# Interface changes in a nanobody designed against Rpo4

The target was Rpo4, a subunit of DNA-directed RNA polymerase from a Candidatus Aenigmatarchaeota archaeon. The modelled site spanned several helices, their adjoining loops and the C-terminal end of the chain shown.

Target sequence: MEIINEQPITFAEAKEIMEKRSKKSRNLAYEQNNALEHLSKFTKLSAKDVLKLKEELSKIQKLKAEHIVQICNLLPTTKDELRAILYKDYTLFEDSELNTVLEAVKKFL

Starting nanobody (VHH) sequence: QVQLQESGGGLVQAGGSLRLSCAASGSSIESYIMGWYRQAPGKQRELVAHSRGERLKYYADSVKGRFTISRDNAKNTVYLQMNSLKPEDTAVYYCNAIRLFLGRPEPQYWGQGTQVTVSS

Here is the predicted structure of the unmutated complex.
């Protein structure tokens, strides 16, 4: 049994190392670093919008507090992402409920 | 795989306006963070603007208030409206697409660029 929500630190490190090796000789690292730096700074909701999203998500009875925190942090827009966040609880949700979660996130995007 | 094609560049007098378009194919832009970068001769490529969805937008300080990024998901196109252009805005402008999965960026895609030249 594999843990879907396990943080793959080794995967992320392996991916970055492979990208550095393949792109180091072509000056692609400069452009990628510039984009990644700005993404890390400007792809999150403001604290005010996080509170509003939390309030909307709290109306969905099947969501646990831990789900809501992860949804606010990661801002999933696909069912594959939501499946990873919900993990074992994913099968408890009907398709319409999953869509309601995704649409709530999209309102803030 | 996303393919990006910029258009709308050209020569314009200072104070003028241009609207750049970036048409995407191969995948919907709806799930992508779409951005505009620029590179002037002898300078490093710099971020001008990006958007995540329709609401989360960023502008470099040098263009804030003058440039507007927008998107039309039905046309699979992202725009950069450039007003009050200055000679310092002269550069090749590149469209960029990045998708996140669980907050992690996947490999990004670039267009080939469109030249914007602002004469004084």
């Amino acid at each position: 049994m594999e843990i879907i929500n396990e943080q793959p630190i080794t995967f992320a490190e392996a991916k970055e190392i492979m990208e550095k090796r393949s792109k180091k000789s072509r000056n692609l690292a400069y452009e990628q670093n510039n984009a990644l730096e700005h993404l890390s700074k400007f792809t999150k909701l403001s604290a005010k919008d996080v509170l509003k999203l939390k309030e909307e998500l709290s109306k969905i009875q099947k969501l646990k507090a831990e789900h809501i925190v992860q949804i606010c942090n990661l801002l999933p827009t696909t069912k594959d992402e939501l499946r990873a966040i919900l993990y074992k609880d994913y099968t408890l949700f009907e398709d319409s409920e999953l869509n309601t979660v995704l649409e709530a996130v999209k309102k803030f995007l | 795989q996303v393919q990006l094609q910029e258009s709308g560049g050209g020569l314009v007098q200072a104070g003028g306006s241009l609207r750049l378009s970036c048409a995407a194919s191969g995948s919907s832009i709806e799930s992508y963070i779409m951005g505009w970068y620029r590179q002037a001769p002898g300078k490093q490529r710099e971020l001008v603007a990006h958007s995540r969805g329709e609401r989360l937008k960023y502008y470099a300080d040098s263009v804030k208030g003058r440039f507007t990024i927008s998107r039309d998901n039905a046309k699979n196109t992202v725009y950069l409206q450039m007003n009050s252009l200055k000679p310092e805005d002269t550069a090749v402008y590149y469209c960029n697409a990045i998708r996140l999965f669980l907050g992690r960026p996947e490999p990004q895609y670039w267009g080939q660029g469109t030249q914007v030249t602002v004469s004084s």

All structures were computed, and every effect on binding reflects a calculated interface score rather than a measurement. Each variant was made from, and compared with, the best design so far, called the incumbent. Numbering is sequential along each chain rather than by an antibody scheme, and residues are the binder's unless labelled as the target's.

## CDR2 and the middle of CDR3

R104L replaced a CDR3 arginine that only grazed target F11. The change was predicted to be tolerated, without gain, and was not kept. The leucine rested against target M18, a nonpolar contact that apparently added little.

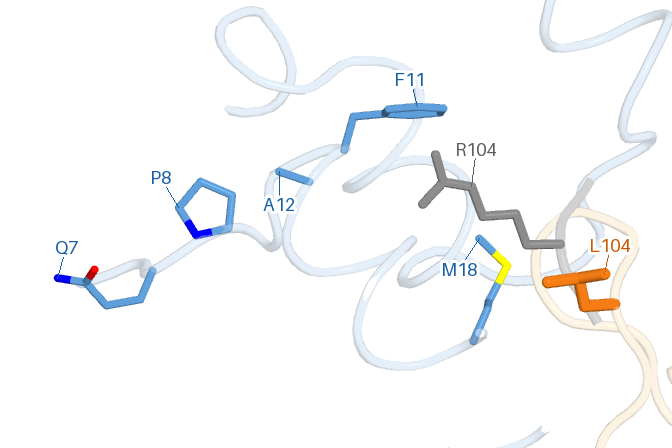
R104L near target F11 and M18, with the old side chain gray, the new one orange and target residues blue. Only one of the repeated predictions is pictured each time, with dashes for its possible hydrogen bonds; the text goes by what most predictions agree on, which may be fewer bonds.

R52F altered a CDR2 arginine that lay against target T43, L75 and L109 and hydrogen-bonded to the backbone of the first two. The variant was far inferior by the score and could not be placed reliably on the target. Phenylalanine offers bulk but cannot donate hydrogen bonds from its side chain, which probably explains the loss.

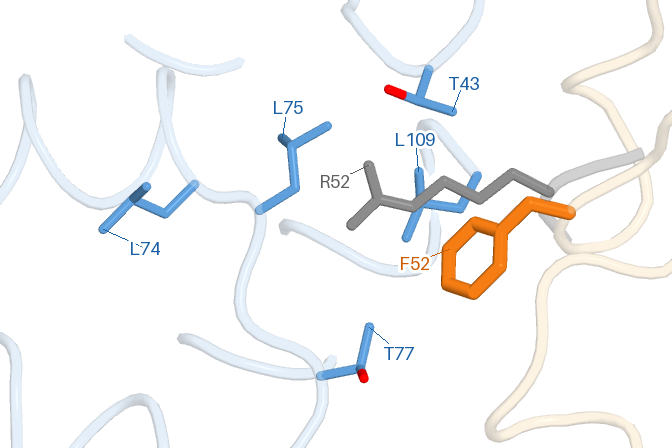
R52F beside target T43, L75 and L109.

R52F was next combined with G53P, L56F and F101W. G53 had brushed target L109, L56 had met target T43, L45 and L109, and F101 had covered target D80 and E81. The combination came out far behind in the prediction, with no dependable pose. Since R52F alone had done likewise, the other changes could not be judged.

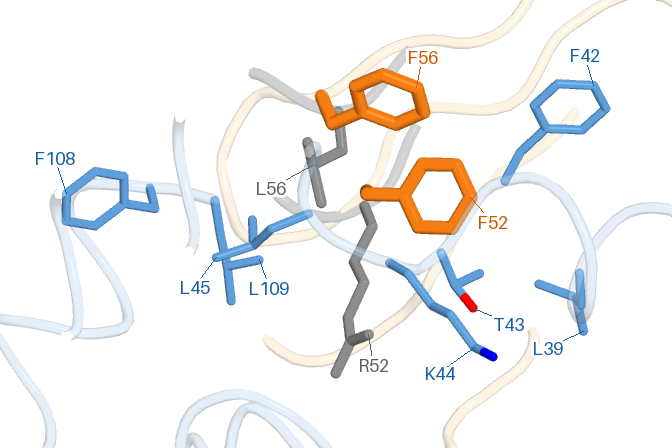
L56F and R52F among target F42, T43, L45 and L109.

R104G removed the side chain that grazed target F11. This was predicted to impair binding, and the pose became uncertain. As leucine had been tolerated here, added loop flexibility was a likelier cause than lost charge.

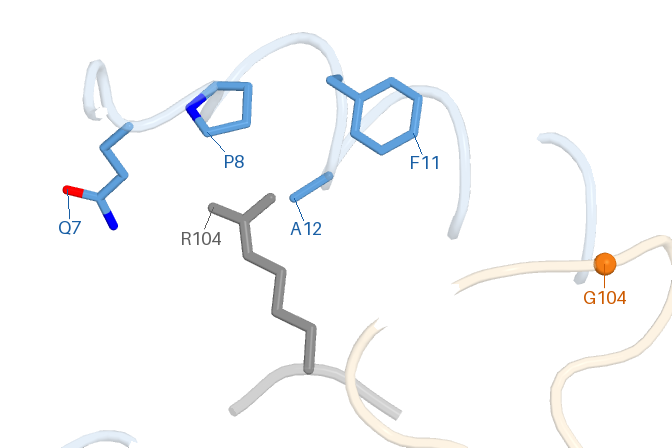
R104G near target P8 and F11.

R52P put proline in place of the arginine bonded to the backbone of target T43 and L75. It was predicted to be severely damaging, and no convincing complex emerged. Proline cannot supply those bonds and may also have distorted CDR2.

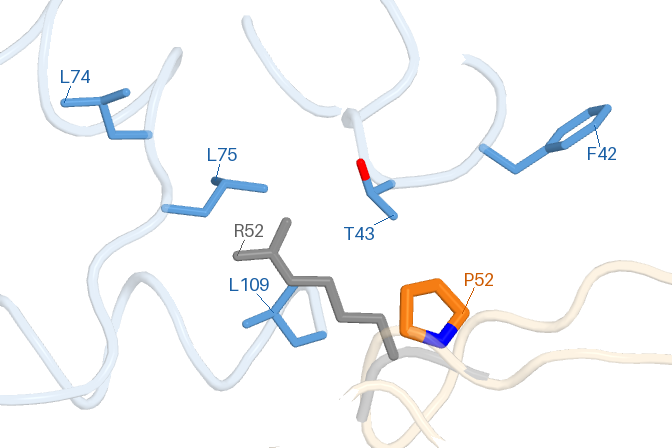
R52P beside target T43, L75 and L109.

I98P, G103K, R104K and P105S changed CDR3 together. The first three original residues had lightly touched target L39, L74 and F11, respectively, while P105 sat against target L36. By the score the variant was much inferior, and its placement was unresolved. Moving a proline and removing a glycine may have reshaped the loop, though no single change could be blamed.

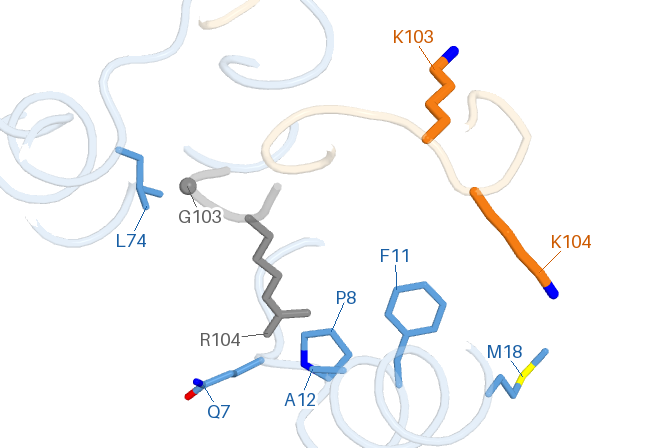
R104K and G103K near target F11, M18 and L74.

R52N, L56R, Y58N and R99E replaced the backbone-bonding arginine, the leucine beside target L45, a tyrosine against target F42 and an arginine with no lasting contact. The set was predicted to impair binding greatly and gave no reliable pose. Asparagine was plausibly too short to reproduce the bonds of R52, but its effect was not isolated.

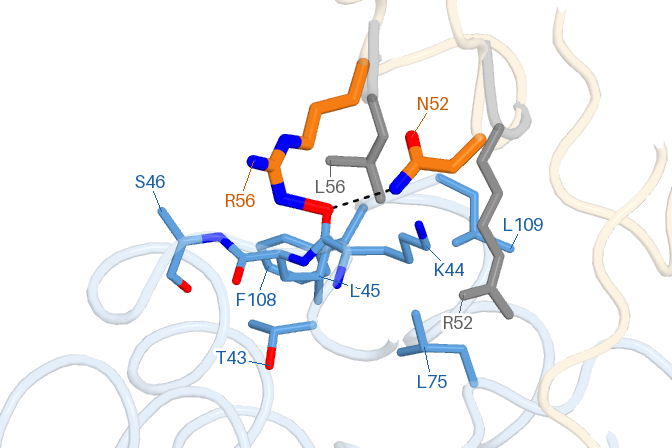
L56R and R52N near target T43, L45 and L75.

P107E exchanged a CDR3 proline that had no persistent contact with the target. This variant came out ahead in the prediction and replaced the starting design as the incumbent. The glutamate made no persistent contact either, so its contacts did not explain the gain.

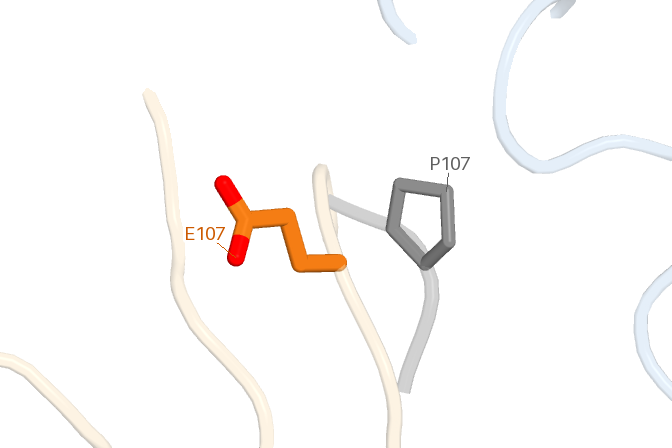
P107E, with no target residue close enough to be drawn.

L102V shortened a CDR3 leucine that, in the starting model, nestled among target L74, E81, A84 and I85 and formed a backbone hydrogen bond to target E81. The change was predicted to be highly damaging, leaving the pose undefined. Valine, shorter and branched nearer the backbone, probably could not reach into this largely nonpolar patch.

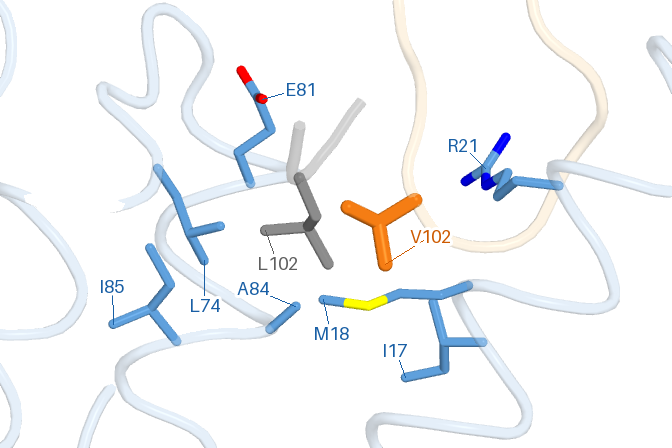
L102V among target L74, E81, A84 and I85.

## CDR1 and its neighbouring loops

I33V, R52Y, Y58D and I98T spanned all three loops. In the incumbent, I33 touched target L39 and T43, R52 bonded to the backbone of target L75, Y58 met target F42, and I98 lay against target L36 and L39. The variant fell far behind in the prediction and had no trustworthy pose. Loss of R52 was the leading suspect, given the earlier single changes.

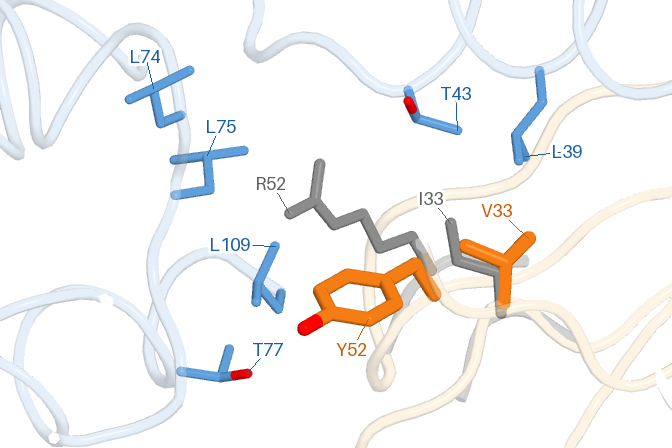
R52Y and I33V near target L39, T43 and L75.

I33V and R52Y were then joined by L56R and Q108S, where L56 had contacted target L45 and L109 and Q108 had contacted target L28. This set was also far inferior by the score, with its position on the target uncertain. The missing R52 again offered a likely, though unisolated, cause.

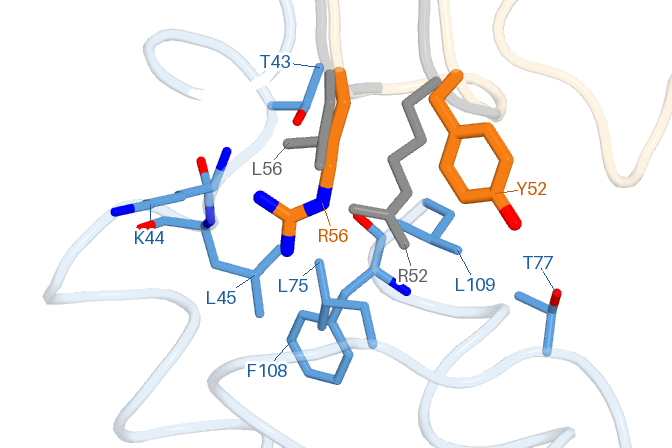
L56R and R52Y near target T43, L45, L75 and L109.

I33V alone trimmed one carbon from the CDR1 residue touching target L39 and T43. It was predicted to improve binding and joined P107E in the incumbent. Valine kept the contact with target L39 but not with target T43, and R52 now bonded to the backbone of target T43, L74 and L75. The smaller side chain may have given that arginine room to settle, a benefit unavailable in the combinations with R52Y.

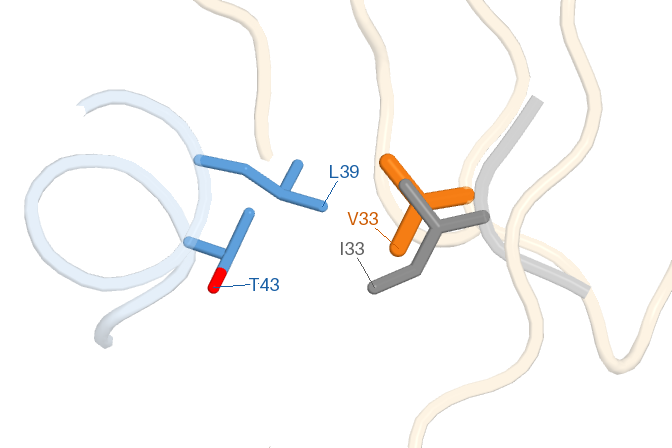
I33V beside target L39 and T43.

R52Y, R55S, L102Y and R104Y came next. R52 and L102 held their places by target L75 and I85, respectively, and R104 had no stable contact. R55 formed a salt bridge with target D49, bonded to the backbone of target K107 and leaned on target F108 and L109. The changes were predicted to be strongly damaging, and no clear pose resulted. Disturbing two sensitive positions, 52 and 102, probably sufficed, leaving the role of R55 unresolved.

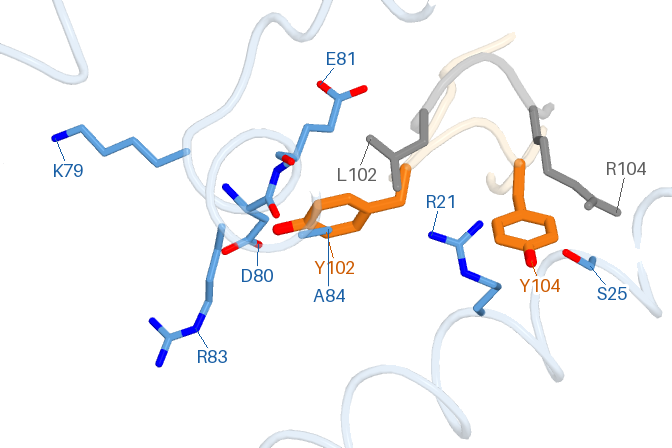
L102Y and R104Y near target D80, E81 and A84.

R52L substituted an aliphatic side chain for the arginine bonded to the backbone of target T43, L74 and L75. The prediction put it far behind the incumbent, without a credible pose. With phenylalanine, proline and leucine each unable to stand in, the long reach and hydrogen-bonding tip of arginine appeared to matter more than nonpolar contact.

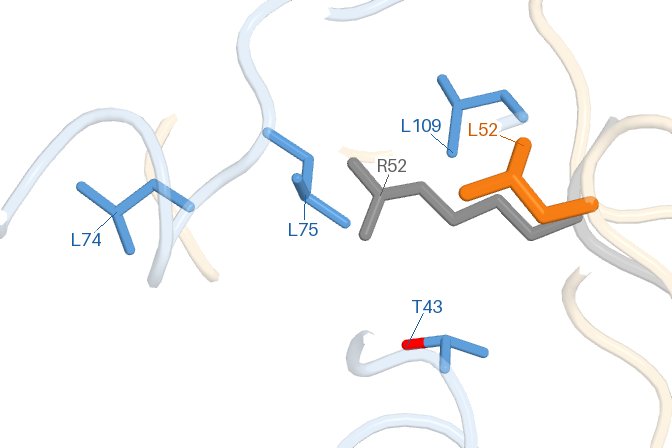
R52L beside target T43, L74 and L75.

S31N changed a CDR1 serine that lacked any sustained target contact. The variant was level with the incumbent by the score and was not adopted. Asparagine just reached target T77, apparently too lightly to matter.

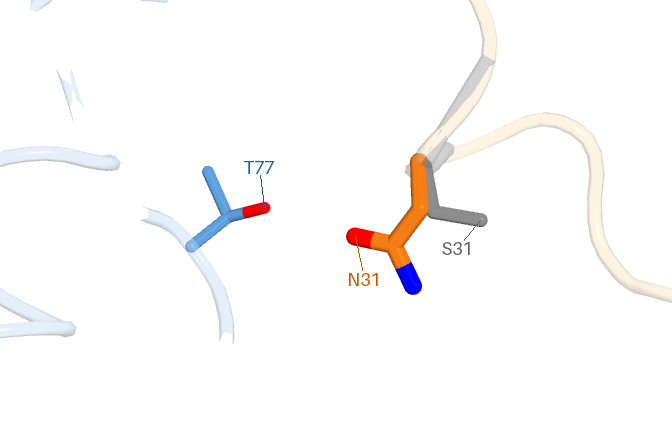
S31N near target T77.

## The CDR2 flank and the base of CDR3

S31N was then combined with E54R, L56R and Y58N. E54 had skimmed target L109, L56 had rested on target L45 and L109, and Y58 had lain against target F42. The combination was predicted to be advantageous, and all four changes entered the incumbent.

The pose shifted, and N31 now hydrogen-bonded to target T77 and touched target T78. R54 formed a salt bridge with target E103 and a backbone-to-backbone bond with target L109. R56 bonded to the backbone of target K41 and K44 while lying against target F42 and L109, and N58 met target K41. Elsewhere, E30 gained a salt bridge with target K106, V33 reached target F42, and H50 traded target L39 for target H38. R52 lost its packing against target T43 and its bond to target L74.

The added polar contacts plausibly suited a surface with charged side chains and exposed backbone near helix ends. No one change could be credited: S31N alone had been neutral, and L56R and Y58N had previously appeared only in variants lacking R52.

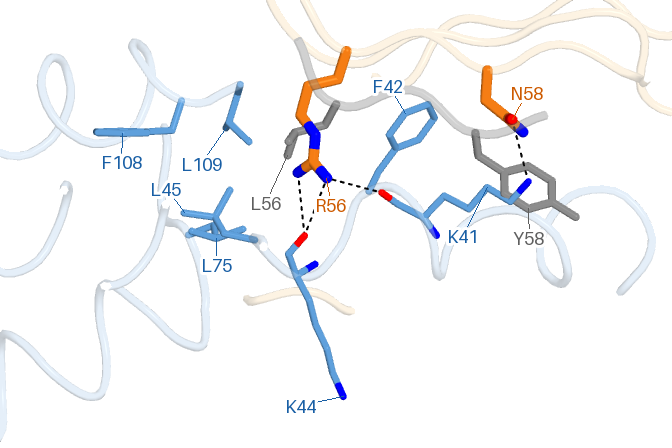
L56R and Y58N among target K41, F42, K44 and L109.

Q108D placed an acid at a CDR3 position that faintly touched target Q32 and A35. The variant was inferior by the score and was discarded. Aspartate made no lasting contact, and the pose moved: H50 left target H38, while R55 gained a salt bridge with target D49 and a bond to the backbone of target F108. The shorter, charged side chain may have unsettled this edge, but these mixed contacts did not clearly explain the result.

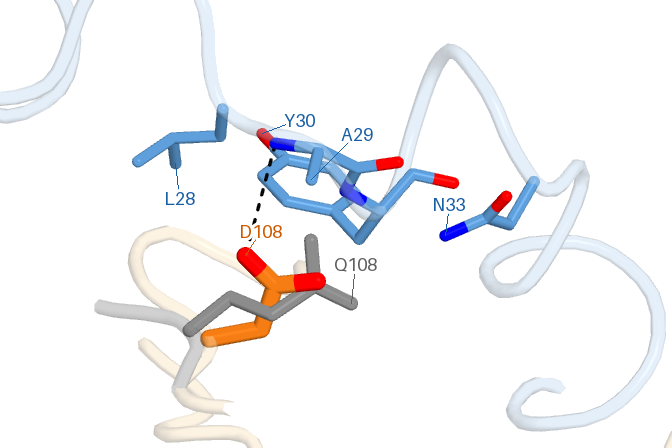
Q108D near target L28, A29, Y30 and N33.

## The whole interface

The best design carried S31N, I33V, E54R, L56R, Y58N and P107E. It was far superior to the starting design by the score, and its interface was modelled with confidence.

Final sequence: QVQLQESGGGLVQAGGSLRLSCAASGSSIENYVMGWYRQAPGKQRELVAHSRGRRRKNYADSVKGRFTISRDNAKNTVYLQMNSLKPEDTAVYYCNAIRLFLGRPEEQYWGQGTQVTVSS

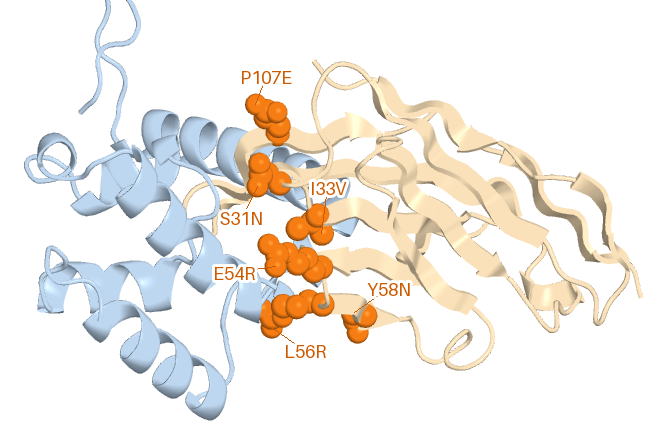
The final complex, with the target pale blue, the binder pale orange and side chains that differ from the start as orange spheres.

The predictions favored two anchors: arginine at binder position 52, donating hydrogen bonds to the backbone of target F42 and L75, and leucine at 102, fitting among target L74, E81 and I85. Around these, they preferred a compact valine at 33 against target L39 and, as a group, asparagines at 31 and 58 with arginines at 54 and 56. Glutamate was preferred to proline at 107 for reasons that remained unclear. I98 and P105 covered the target helix around A35, L36 and L39, while R55 and F101 added further contacts, although none of these four was tested alone.

The predictions argued against replacing R52, shortening L102 to valine, or introducing glycine at 104 or aspartate at 108. Overall, they favored a binder that offered this target hydrogen-bond donors from CDR2 and well-fitted nonpolar side chains from CDR3.